# Fitting a minibinder around a histidine-bearing loop

The surface covered by this binder centered on a loop rich in proline and glycine, with one histidine in the loop, another close by, and helices alongside. It belonged to a bacterial dinitrogenase iron-molybdenum cofactor biosynthesis domain-containing protein.

Target sequence: MRLAIARTGNEAAQHFGHCDNFVIFDIEDNKVINQSVLQNPGHAPGVLPPFLHQQGVHVVIAGGMGQRARDLFAENNIQTITGLTGTMDQIVSAYLSNTLQATNETCAHEGHEHEHDCQHDHN

Starting minibinder, 88 residues: SSELYERLRGSQYLRAVYVDDIAIEINRRKDGRFAVVIWNEEDEDNYEFRIFRSFREARRFLLRRLRGYPRVFRALLRALREVERLLQ

Folding the sequences together gives this model.
Amino acid sequence: MRLAIARTGNEAAQHFGHCDNFVIFDIEDNKVINQSVLQNPGHAPGVLPPFLHQQGVHVVIAGGMGQRARDLFAENNIQTITGLTGTMDQIVSAYLSNTLQATNETCAHEGHEHEHDCQHDHN
Amino acid sequence: SSELYERLRGSQYLRAVYVDDIAIEINRRKDGRFAVVIWNEEDEDNYEFRIFRSFREARRFLLRRLRGYPRVFRALLRALREVERLLQ
């Protein structure tokens, strides 16, 4: 799968369209197998979602984006994730960890959930 | 696909200005003309799209259009000088 992170400087951009570029990660079996950089083509209304779709992007990460942008990404079959901050490595690590954690939680809920959540989210 | 995506497809992105919710984007089309998009980031459905035969005409339009927005105008002057450098 292909993940795009909007980047300004060395960190995630606060707005997906105001970034310098997108860092592209190709992920297989929960591992990064390739990394590249895609220049921002501009973010005029309605431009980035179909552009990133044409680049084969499945997931976009940024600090934030508006609801209209989220809707347009969804129309182009791109999942959006906001609220992640930090360097590209920190964000990719957090993304991969959340994917693994979601899989484990699904298995734990198979059948019922009687018990409250097992893990406490203390560090 | 969006109308702007199709109209800007293949264009060269040159510069943008984002100040006080006002956004301006300047592109060069494959045919050498200049495309300008102006929108408010809180009202993206009502963008302004214009095409000019020369950068000089695009610059004149932008300065006249945004003269009532001092913070935007100052940033726009900087961006326009940067575009002039790219076109040399």

Every structure and binding effect described here was computed, not measured. Each design added mutations to the current lead, the best binder so far, which at first was the starting sequence.

## The binder's first helix and second strand

The first design combined Y5W+L8K in the binder's first helix. Tyr5 had rested on the target's Val47, Pro50 and Phe51 and hydrogen-bonded to its Gln54, while Leu8 grazed target Ala44 and Val47. With both installed, the binder was predicted to be far inferior. It could not be placed reliably, perhaps because a larger ring or a new charge suited this nonpolar patch poorly.

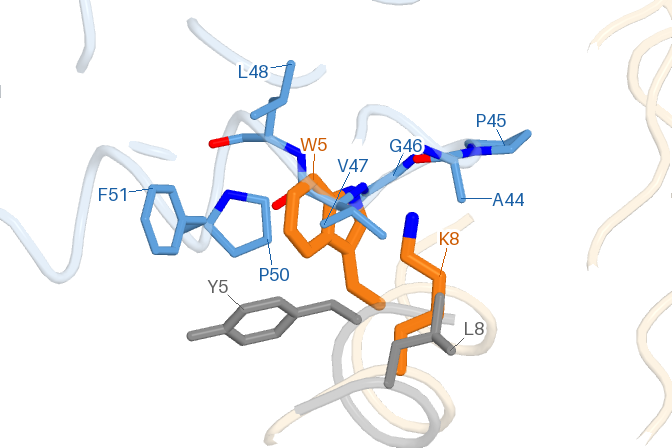
Y5W+L8K overlaid on the earlier pose, with old side chains gray, new ones orange, and target residues, including Val47, Pro50 and Phe51, blue. Here and below, any dashes link polar atoms that lie close in one sampled model; the text follows the consensus of the predictions, so the two can differ.

S2H+E25T+Y47M changed two loops and the second strand. Ser2 had hydrogen-bonded to the backbone of target Gly46, Glu25 to that of target His43, and Tyr47 had leaned on target Pro45. There was reason to expect much weaker binding. No dependable pose emerged to show which loss mattered.

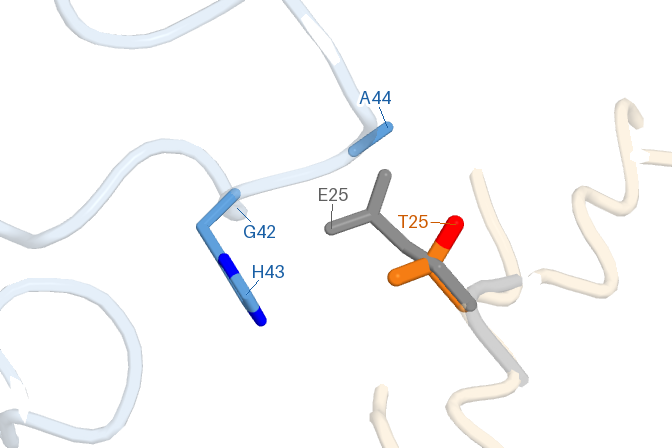
E25T overlaid on the earlier pose beside target Gly42, His43 and Ala44.

L8I+E25H replaced the lightly engaged Leu8 along with Glu25, which also lay against target Gly42 and Ala44. This variant's interface was predicted to bind far worse. Its position was uncertain, leaving the cause open.

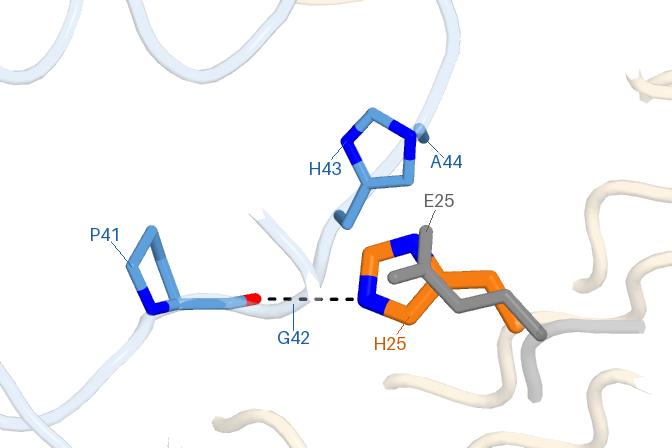
E25H with the target loop from Pro41 to Ala44.

E25Q+R53K swapped the same glutamate for its amide and altered Arg53, a binder loop residue with no regular target partner. Predicted binding improved, and this became the current lead. Gln25 hydrogen-bonded to the backbone of target Pro41, His43 and Ala44 while staying against Gly42. An amide both donates and accepts hydrogen bonds, whereas a carboxylate only accepts, which plausibly explained the gain, although E25Q was never tested alone.

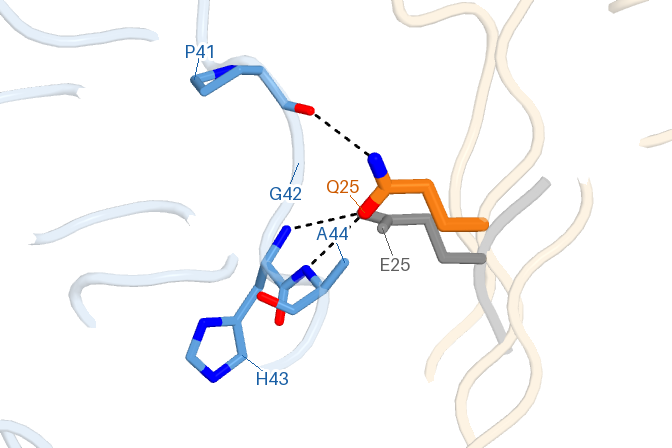
E25Q with target Pro41, Gly42, His43 and Ala44.

In L4Q+L8Y+D45L, Leu8 changed together with its helix neighbor Leu4, which had covered target Ala44 and Pro45, and loop residue Asp45, which had formed a salt bridge with target Arg68. Compared with the current lead, these mutations produced much looser predicted binding. No trustworthy pose remained, possibly because nonpolar packing and a charge pair were disturbed together.

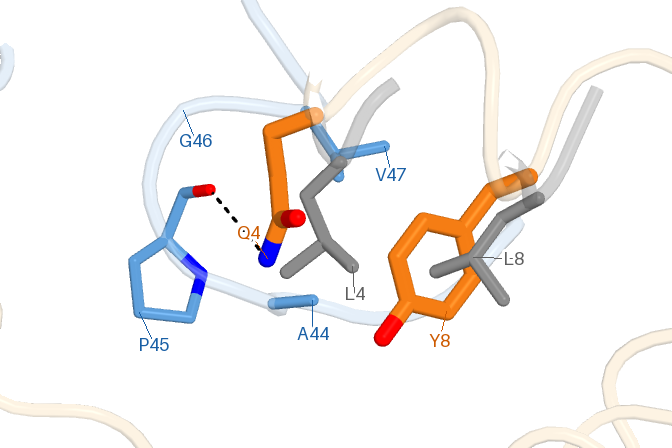
L4Q+L8Y with the target stretch from Ala44 to Val47.

## Around the target's histidines

N27A+E44K altered the binder's Asn27, a strand residue that brushed target Pro41, and Glu44, a loop residue lying on target Pro45. With these installed, the binder was expected to be far inferior. Lys44 still reached Pro45, but Ala27 had no lasting contact, and binder Glu41 lost its hydrogen bond to target His18. A positive charge near target Arg68 may also have hurt.

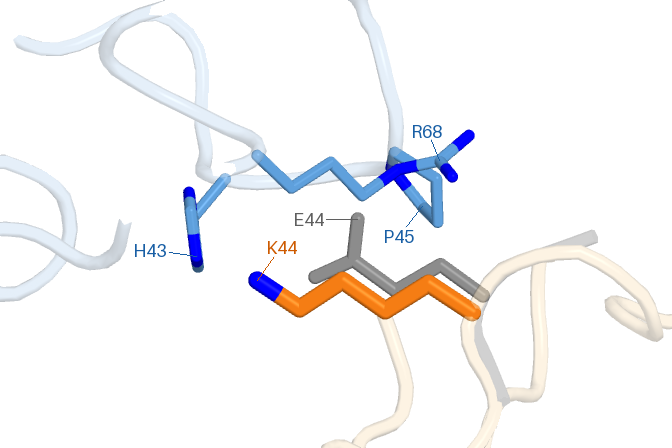
E44K with target His43, Pro45 and Arg68.

Y18F+Q25D removed a hydroxyl from the first strand and traded the backbone-binding Gln25 for a shorter acid. Binder Tyr18 had touched target His18 and His43, hydrogen-bonding to the latter's backbone. There was reason to expect weaker binding. Phe18 kept only target His18, Asp25 held the backbone of target His43 and Ala44 but missed Pro41 and Gly42, and binder Tyr47 left target Pro45. Both new side chains seemed to lack reach.

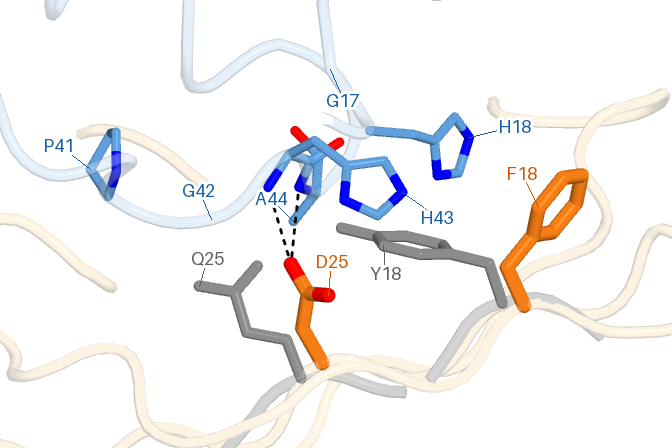
Y18F+Q25D with target His18 and Pro41 through Ala44.

L8G+Q25L+E44I replaced the binder's peripheral Leu8, its backbone-binding Gln25, and Glu44, which sat on target Pro45. For this variant, the modelled interface bound far worse. No clear pose was found, but leucine's side chain cannot hydrogen-bond, and glycine may have loosened the helix.

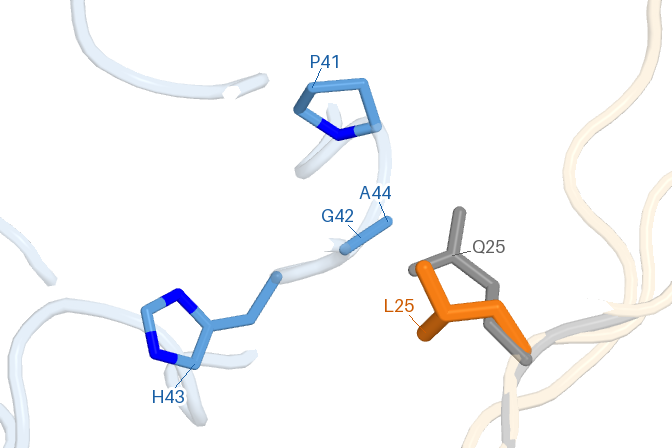
Q25L overlaid on the earlier pose beside target Pro41 through Ala44.

S2R+Q25F+E44D again changed Gln25 and Glu44, both against the target loop, along with Ser2, the partner of target Gly46. Predicted binding was severely impaired. The binder settled differently, with Arg2 on target His43, Phe25 on target His15, and Asp44 only skimming the loop. Losing the amide may have removed an anchor for the earlier orientation.

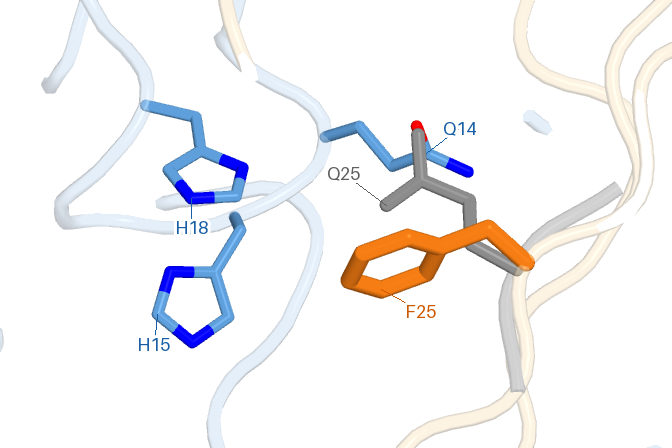
Q25F with target Gln14, His15 and His18, the old binder overlaid on the new pose.

## The face of the binder's sheet and its surroundings

A16V+R33K changed residues in the first and third strands, neither of which had consistently touched the target. Relative to the current lead, the pair produced tighter predicted binding, and both mutations were carried forward. Val16 now met target His43, while Lys33 still had no regular partner. Valine may have filled a small gap, though its effect was not isolated.

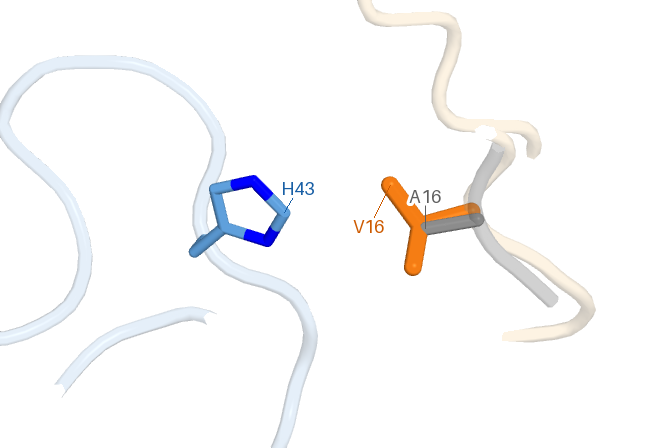
A16V with target His43.

L8K+V37A put a charge at the lightly engaged Leu8 and shortened Val37, which had pressed on target Ala44 from the third strand. With both installed, the binder was predicted to be far inferior. Its placement was unresolved, but one alanine may have been too small to reach another.

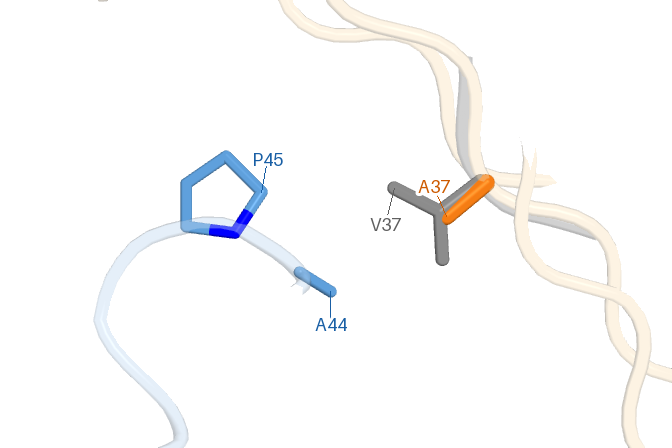
V37A overlaid on the earlier pose beside target Ala44 and Pro45.

Y5A+Q25M+D45N removed the binder's ring on target Val47, Pro50 and Phe51, its amide on the loop backbone, and its charge opposite target Arg68. There was reason to expect much weaker binding. No reliable complex emerged, and any of these losses could have contributed.

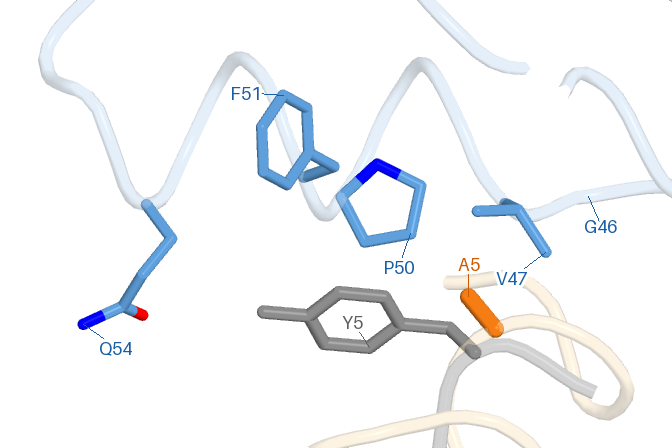
Y5A overlaid on the earlier pose beside target Val47, Pro50, Phe51 and Gln54.

L8Q+Y47R made two binder positions more polar: Leu8, at the fringe of target Ala44 and Val47, and Tyr47, against target Pro45. This interface was computed to bind far worse. It had no well-defined pose, but aromatic rings often pair well with proline, and arginine may have been a poor substitute.

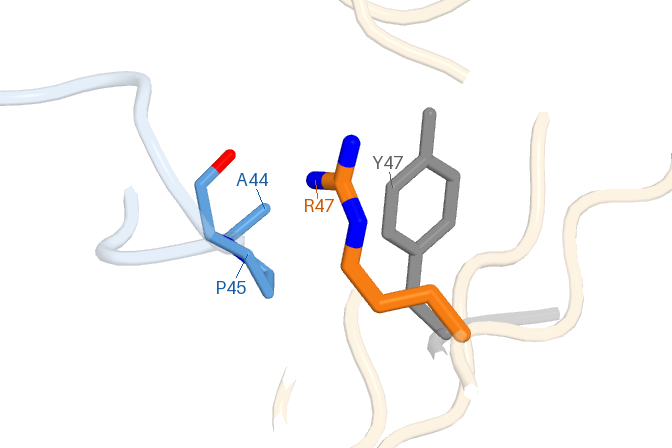
Y47R overlaid on the earlier pose beside target Ala44 and Pro45.

V16M+Y18H+W39Y reworked the sheet, where Val16 had touched target His43, Tyr18 had met target His18, and Trp39 had spanned target His43, Ala44 and Pro45. Predicted binding was greatly impaired. The replacements kept those partners, and the new histidine and tyrosine even made hydrogen bonds. However, binder Glu41 lost its bond to target His18, and binder Tyr47 came off target Pro45, suggesting that the surrounding fit had suffered.

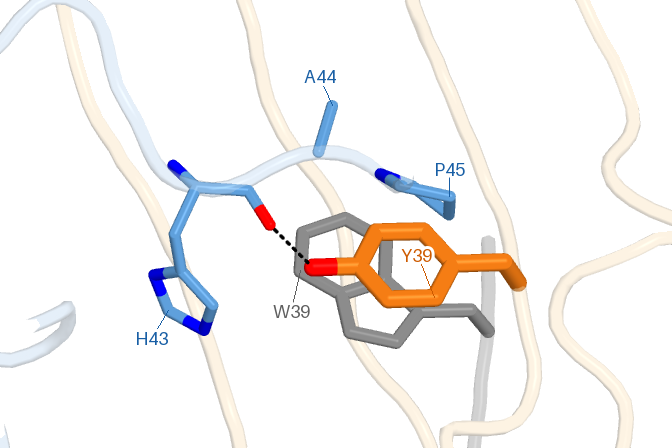
W39Y with target His43, Ala44 and Pro45.

## The target loop and its flanks

Q25R+E44I replaced the backbone-binding Gln25 and also Glu44, which in the current lead both lay on target Pro45 and formed a salt bridge with target Arg68. The pair produced much looser predicted binding. Arg25 bonded to the backbone of target Gly42, and Ile44 touched Pro45 and Arg68 without pairing charges. Binder Leu4 and Val37 lost target Ala44, and Val16 lost target His43, as though the long arginine had wedged the loop away.

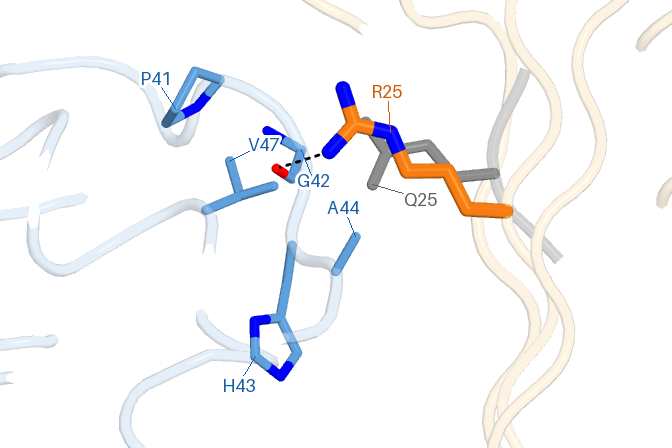
Q25R with target Pro41 through Ala44 and Val47.

S2Y+V16S+Y47W changed Ser2, by now only glancing off target Gly46, along with Val16 on target His43 and Tyr47 on target Pro45. With these installed, the binder was predicted to be superior and became the current lead. Tyr2 lay against target Gly46, Pro50 and Leu72 and hydrogen-bonded to the target's Glu75 and Asn76. Trp47 kept Pro45, Ser16 only brushed target Gly42 and His43, and binder Leu4 lost target Ala44. Tyrosine's reach may have outweighed these losses, but the mutations were not tested separately.

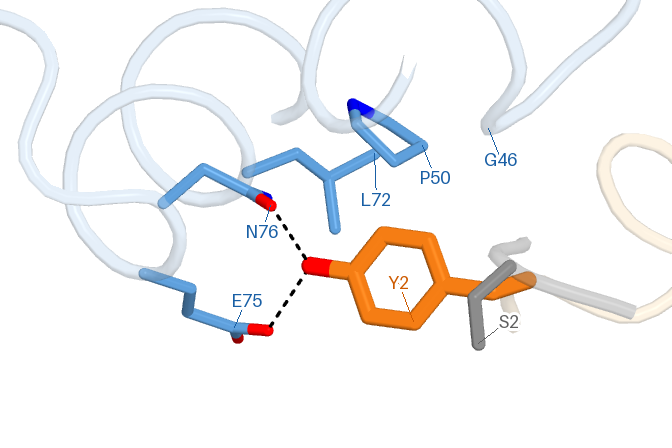
S2Y with target Gly46, Pro50, Leu72, Glu75 and Asn76.

## The whole interface

That design was the best overall, carrying S2Y+A16S+E25Q+R33K+Y47W+R53K. Its interface was modelled with confidence and predicted to bind far better than the starting one.

Final sequence: SYELYERLRGSQYLRSVYVDDIAIQINRRKDGKFAVVIWNEEDEDNWEFRIFKSFREARRFLLRRLRGYPRVFRALLRALREVERLLQ

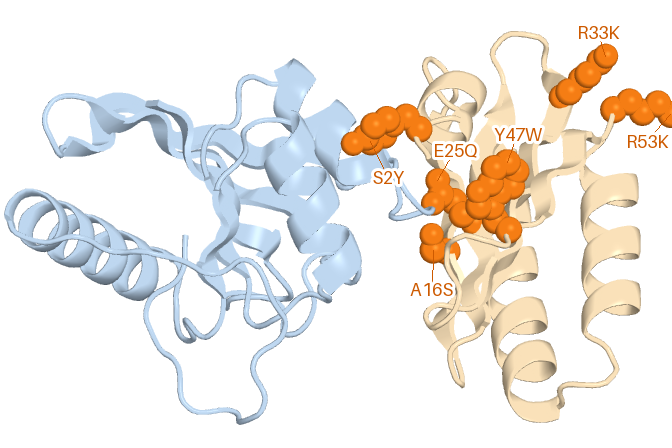
The final complex, with the target pale blue, the binder pale orange, and side chains that differ from the start as orange spheres.

The predictions favored a binder that hydrogen-bonded to the target loop's backbone and surrounded it with rings. At binder position 25 they favored glutamine, and every design that replaced it fared worse, though always with other mutations present. The best design set Tyr13 on target Pro41 and Gly42, Val37 on target Ala44, and Leu4, Trp39 and Trp47 around target Pro45. Its Tyr2 and Tyr5 offered the target's helices both packing and hydrogen bonds.

The favored polar arrangement put binder Glu41 against both target histidines, Tyr18 beside target His18, and acids at binder positions 44 and 45 near target Arg68. Position 16 accommodated several small residues. The predictions argued against designs that shrank the core packing residues, stripped those acids, or put short, nonpolar or bulky side chains at position 25. Binder Leu8 also looked worth keeping: every design that changed it fared far worse, for reasons its faint contacts did not explain.